# Fitting a Minibinder to a Helix-Turn-Helix Domain

We began with a helical minibinder of 93 residues, set against a helix-turn-helix domain protein from Bacillota.

The target: MPKKSVRQMFRKYPDVVTIPQVCEMLGVSRNYAYLLVKQGKLIRLDLGRIVRVTKSSVIELKEKSLQKSENSPV

The starting binder: SRYDRNRKRAKKLIKKAKKKGAKKLKKKAKEYIKNPDDLSDEESINLYLGIALEGDEDSEDFSIATILDFLEDFSDKEADKLFDKAEKEAEKE

The predicted pose of the binder on its target:
Amino acid sequence: MPKKSVRQMFRKYPDVVTIPQVCEMLGVSRNYAYLLVKQGKLIRLDLGRIVRVTKSSVIELKEKSLQKSENSPV
Amino acid sequence: SRYDRNRKRAKKLIKKAKKKGAKKLKKKAKEYIKNPDDLSDEESINLYLGIALEGDEDSEDFSIATILDFLEDFSDKEADKLFDKAEKEAEKE
Repeated sequence: MPKKSVRQMFRKYPDVVTIPQVCEMLGVSRNYAYLLVKQGKLIRLDLGRIVRVTKSSVIELKEKSLQKSENSPV
Repeated sequence: SRYDRNRKRAKKLIKKAKKKGAKKLKKKAKEYIKNPDDLSDEESINLYLGIALEGDEDSEDFSIATILDFLEDFSDKEADKLFDKAEKEAEKE
């Protein structure tokens, strides 16, 4: 039985997150977070002048990472 | 505003680097993409400049936004230093 979803894990984060918040959620450096956005692995809002990321894309990426770890434990 | 001043400076820097070809900067950025953690502040700016130089207009706009977002935590003095270093590096091309 699944214990706790990634969505529940991040329930207190807003639906739109900053890059420092992405770093907290994924445990990555700022540069790595920006590259994830550039690569399309995280979805940036089209706000033009600022970098903001949808929480749903962060959740999706974290879920994929956890599924990979669960299927191939080291 | 600080944002508007720095945005203009970043755009100017990218335009100048594109005019010069900026092969060394592009090469450095490709290396930094492989190992983006533990980059110095100067190296981080060069990463985003190199991405702007390799890409289309959308990549340039993203790189500018990224540089400005990255610089929000710096004082005006420190941000100016980083721009000065990047401009000097672009001049060496």

Every structure and binding effect we will discuss was computed, and none was measured.

The binder's third and fourth helices lay against the target helix bearing R30, N31, Y34 and K38. Binder S44 and Y48 hydrogen-bonded to target N31, while F62 and T66 supplied nonpolar contact. Binder D69 formed salt bridges with target R30 and R52 and a hydrogen bond with Y34. At the edges, the binder loop holding P36 and D37 met target S29, N31, Y32 and L35, and helix 1 reached target R49.

## Round 1

With D37Y/G50A/F70Y/K88E, predicted binding was reduced. The binder's loop residue 37 traded its hydrogen bond to target S29 for ring contact with S29 and Y32, and neighboring P36 moved its backbone hydrogen bond from target N31 to S29. Binder Y70 leaned on target R30, while the other mutations made no steady contact. Disturbing the loop's polar contacts may have been costly.

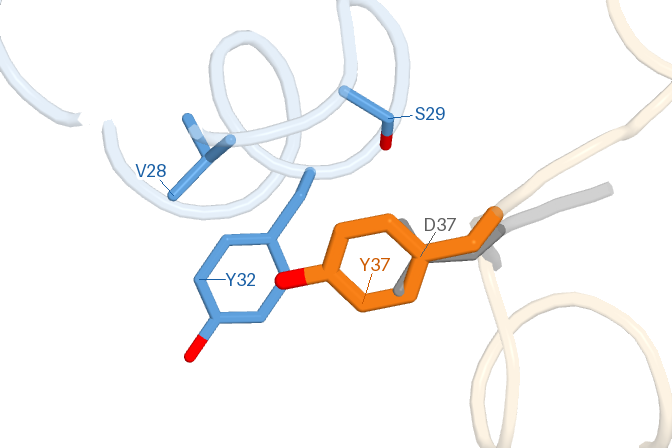
Binder D37Y near target V28, S29 and Y32, with the old side chain gray, the new one orange and target residues blue. Each close-up shows one of several predicted models, with close polar atoms joined by dashes; the text goes by what most predictions agree on, which may be fewer bonds.

## Round 2

I33Y/D37F/Y48M/F62Q came out far behind in the prediction, and the complex could not be modelled reliably. Binder Y48 had hydrogen-bonded to target N31 and rested on Y34, while F62 had covered target V37, K38 and R44. Losing both rings plausibly hurt, although four simultaneous mutations leave the cause open.

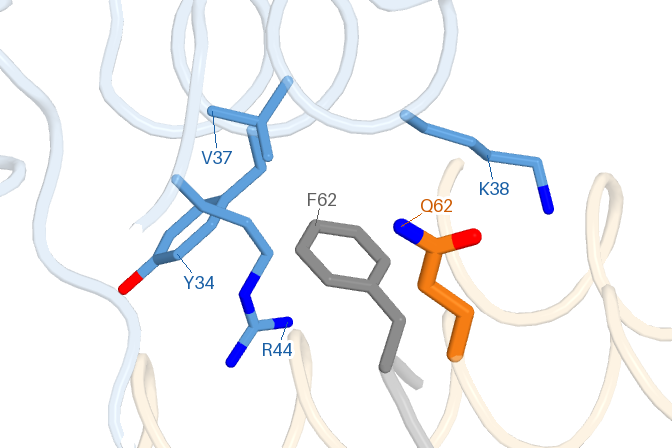
Binder F62Q with target Y34, V37, K38 and R44.

## Round 3

K11E/E54D left predicted binding essentially unchanged. Neither position, in binder helices 1 and 3, held a steady target contact before or after. Contacts elsewhere shifted in both directions, and we stayed with the starting design.

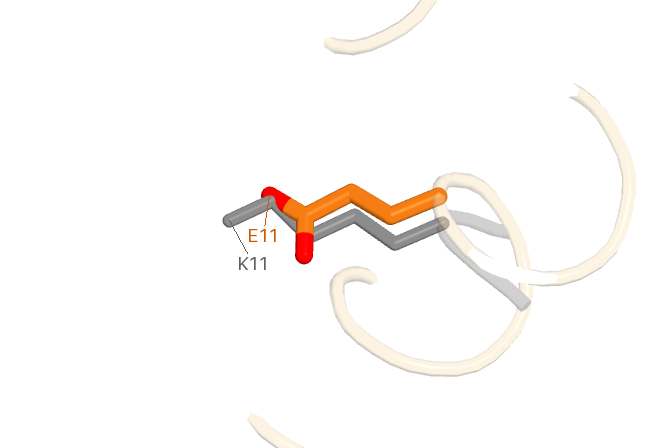
Binder K11E, with no target residue close enough to draw.

## Round 4

S44A/G50A/T66A/K92E was predicted to destabilize the complex greatly, leaving no trustworthy arrangement. Alanine cannot make the hydrogen bond that binder S44 offered target N31, and it presents less surface than T66 did to target Y34. Those are the likelier causes, since the other positions had lacked steady contact.

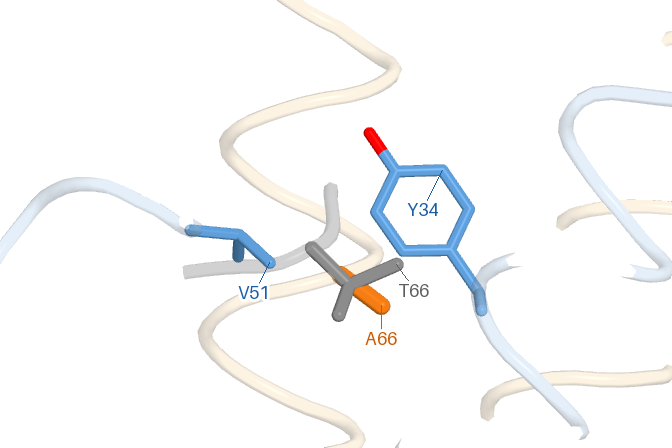
Binder T66A beside target Y34 and V51.

## Round 5

Predicted binding fell steeply with I33E/F62P/A65M/F70K, again without a dependable placement. Binder positions 33, 65 and 70 had only grazed the target, but F62 had lain across target V37, K38 and R44. Proline removes that ring and tends to break helices, so helix 4 itself may have suffered.

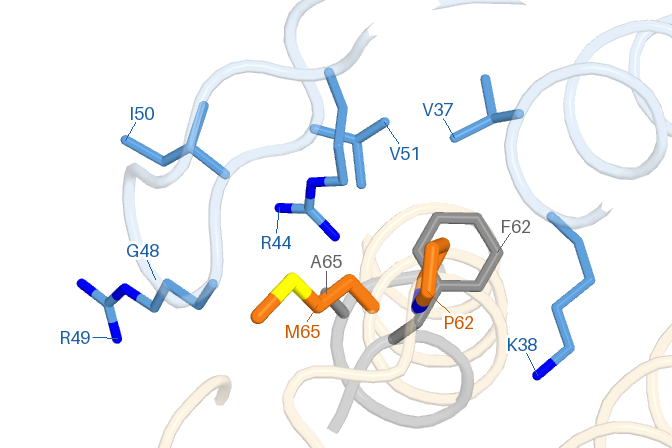
Binder A65M and F62P with target V37, K38, R44 and G48 through V51.

## Round 6

The I33P/P36A/A65M/T66V variant was predicted to bind more weakly. Binder M65 gained contact with target R49 and V51, and V66 stayed against target Y34. However, P33 lost a faint touch on target L35, and A36 gave up proline's fit against target N31, Y32 and L35, along with its backbone hydrogen bond. That loss perhaps outweighed the gains.

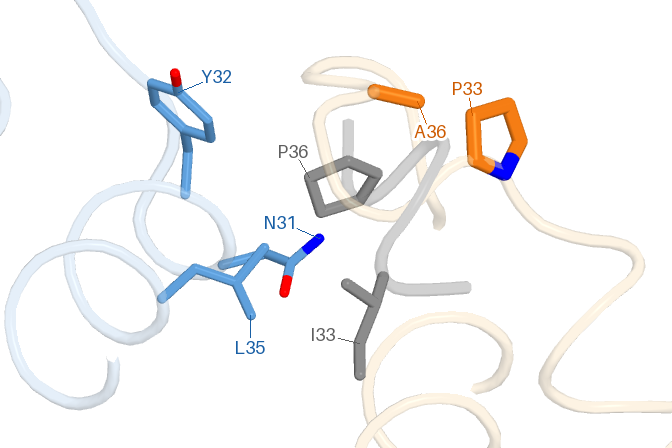
Binder P36A and I33P near target N31, Y32 and L35.

## Round 7

S44Q/T66Q sharply reduced predicted binding, and no convincing complex emerged. These short binder side chains had met target N31 and Y34. Glutamine is also polar but reaches farther, so one or both sites may demand a particular shape.

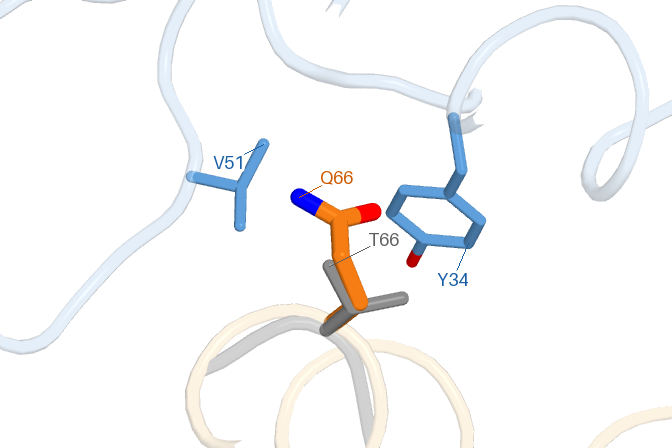
Binder T66Q, laid onto the earlier design's pose, with target Y34 and V51.

## Round 8

Y3W/L39E/Y48L/D69K fell far behind in the prediction, with its docking unresolved. Lysine at binder position 69 put positive charge where aspartate had paired with target R30 and R52, so repulsion is a reasonable suspect. But Y48L also removed the hydroxyl that bonded to target N31, and Y3W altered a partner of target R49.

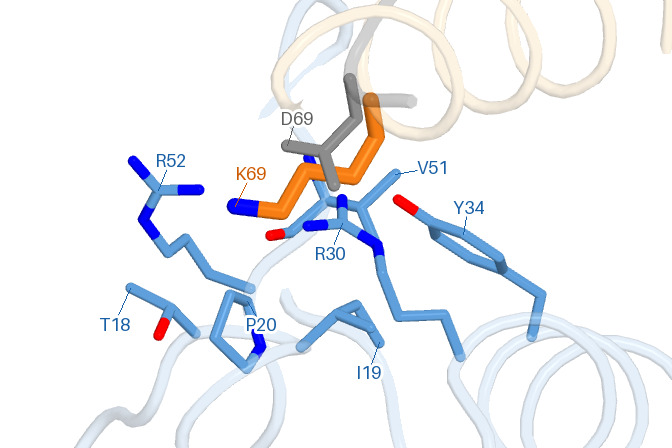
Binder D69K, laid onto the earlier design's pose, with target residues including R30, Y34, V51 and R52.

## Round 9

I33L/I51Y was predicted to destabilize the complex. Binder L33 settled against target L35, and Y51 kept isoleucine's contact with target K38. Meanwhile binder P36 lost some packing, and S59 lost its hydrogen bond to target K38, although E54 gained a salt bridge there. The new side chains may have unsettled their neighbors.

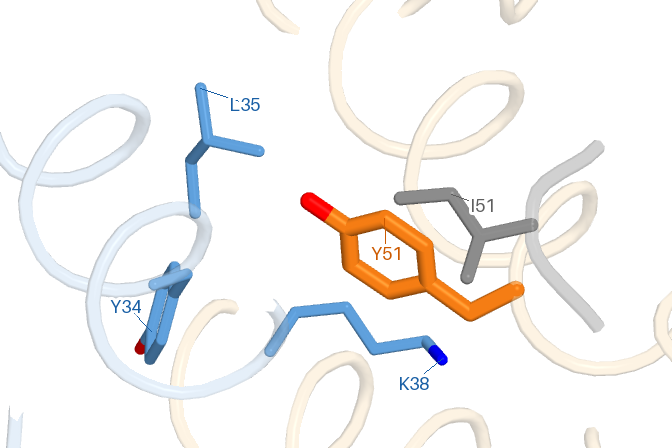
Binder I51Y with target Y34, L35 and K38.

## Round 10

R7A/D61E/I64L/E72R improved predicted binding and became the best design so far. None of these binder positions had held a steady contact. Now A7 brushed target R49, E61 brushed target R44 and G48, and L64 remained clear. Binder R72 and K11 came near like charges, target R52 and R49 respectively. Binder F62 shifted from target R44 toward Y34, but the contacts do not clearly explain the gain.

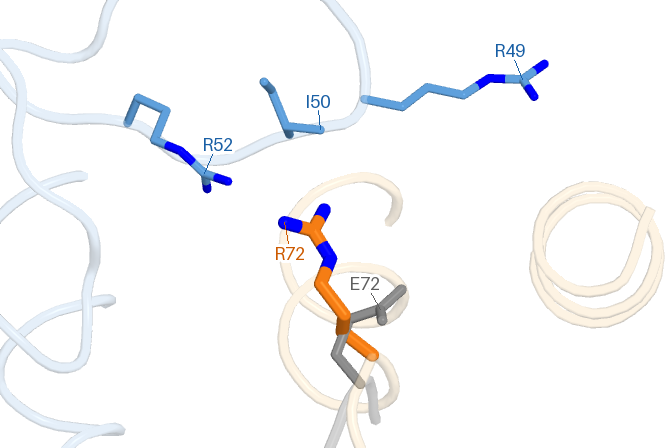
Binder E72R near target R49, I50 and R52.

## Round 11

Adding K11E/K18V was predicted to tighten binding, and we carried both forward. In helix 1, binder E11 replaced a like-charge encounter with a salt bridge to target R49, while V18 made no steady contact. Binder L64 also reached that arginine as Y3 let go, and E54 paired with target K38.

Remember that K11E made no contact in round 3. Charge reversal probably mattered only once position 11 lay near its partner.

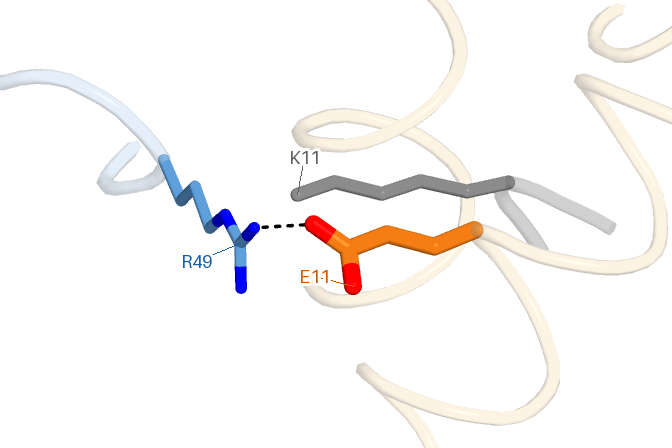
Binder K11E with target R49.

## Round 12

P36Q/Y48H/D69E/D73M greatly reduced predicted binding, and the binder could not be placed with confidence. Binder D73 had only skimmed target R30, but P36 and Y48 had both bonded to target N31, and D69 to target R30 and Y34. Glutamate preserves the charge at 69, so either reach matters there or the other mutations did the damage.

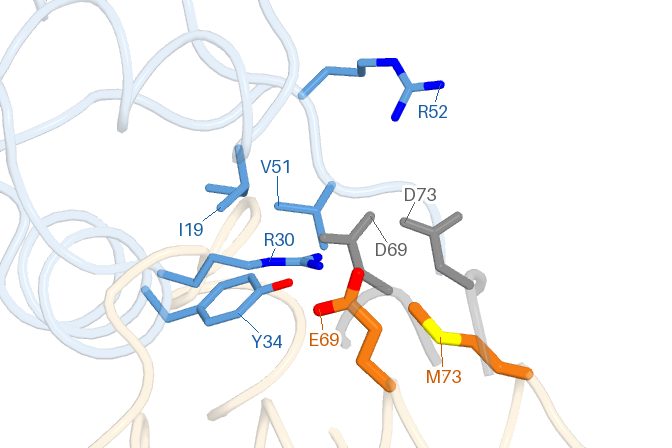
Binder D69E and D73M, laid onto the earlier design's pose, with target I19, R30, Y34, V51 and R52.

## Round 13

D4E/A22S/E54D/K77E came out ahead in the prediction, giving a new best design so far. Binder positions 4, 22 and 77 had no steady contact before or after, and the shorter D54 actually lost the salt bridge to target K38. Binder R72 no longer sat near target R30, which may have eased repulsion, but no single mutation can take the credit.

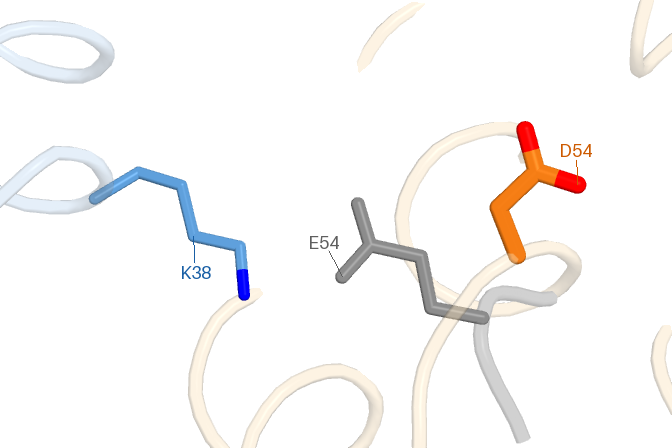
Binder E54D with target K38.

## Round 14

With I33K/I45L, the design was predicted to bind more weakly. Binder K33, in helix 2, made fuller contact with target L35, while L45 stayed out of reach. Binder D54 gained a salt bridge to target K38, and F62 slid from target Y34 toward R44. That slide may have cost something, but the explanation is uncertain.

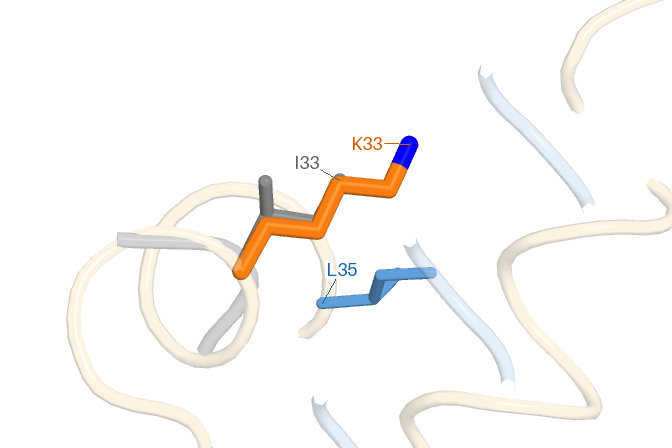
Binder I33K beside target L35.

## Round 15

Predicted binding dropped substantially with S44A/S59D/T66A/F70Y. Binder D59 turned a hydrogen bond with target K38 into a salt bridge, and A66 still touched target Y34. But A44 lost its hydrogen bond to target N31, and Y70 gave up F70's packing and backbone bond with target Y34 for a backbone bond to R30. The new ion pair apparently could not compensate.

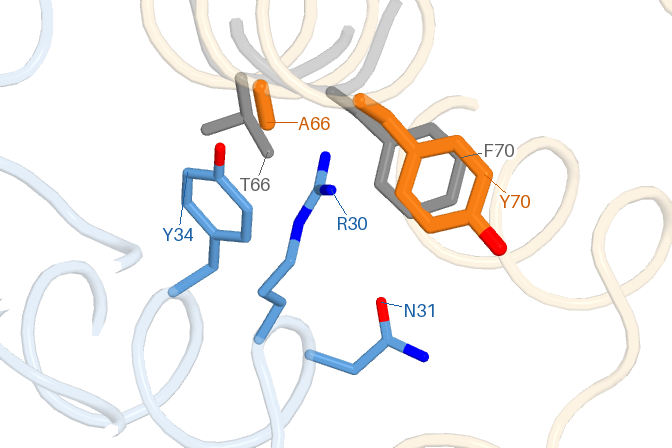
Binder F70Y and T66A with target R30, N31 and Y34.

## Round 16

A7N/I33L/L47F/T66F was predicted to destabilize the complex severely. Every new binder residue made contact: N7 hydrogen-bonded to target R49, L33 met target L35, F47 met target N31, and F66 spread over target Y34, V37, K38 and V51. Yet binder P36, S59 and F62 lost their contacts with target L35, K38 and Y34, respectively. Added bulk may have displaced a better fit.

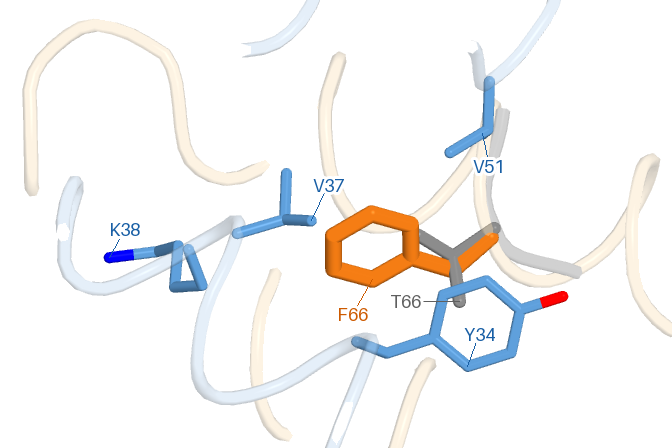
Binder T66F with target Y34, V37, K38 and V51.

## What this target wants

The best design overall came from round 13 and combined the mutations of rounds 10, 11 and 13. It finished far ahead of the start in the prediction, with a confidently modelled interface.

Its sequence: SRYERNAKRAEKLIKKAVKKGSKKLKKKAKEYIKNPDDLSDEESINLYLGIALDGDEDSEEFSLATILDFLRDFSDEEADKLFDKAEKEAEKE

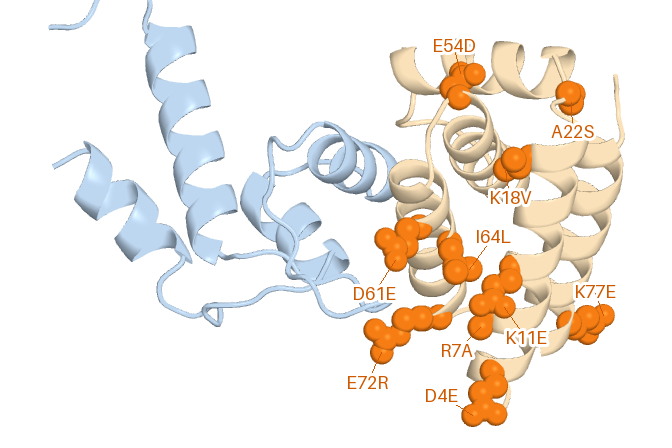
The final complex, with the target pale blue, the binder pale orange and side chains that differ from the start as orange spheres.

The predictions favored preserving the center and tuning the edges, with the caution that mutations always came in groups. Target N31 was served by hydrogen bonds from binder S44, Y48 and the backbone of P36. Target Y34 was surrounded by the rings of binder Y48, F62 and F70 and the compact T66. Binder D69 supplied a short acid for target R30 and Y34, D37 bonded to target S29, and I51 and S59 offered target K38 nonpolar and polar partners.

At the edge, the predictions favored meeting target R49 with an acid at binder position 11 and nonpolar side chains at 64, 65 and 68. They disfavored variants that removed the central rings or hydrogen bonds, reversed the charge at binder position 69, or replaced binder I33, P36 or T66. Above all, they gave little reason to add a new contact at the expense of those already in place.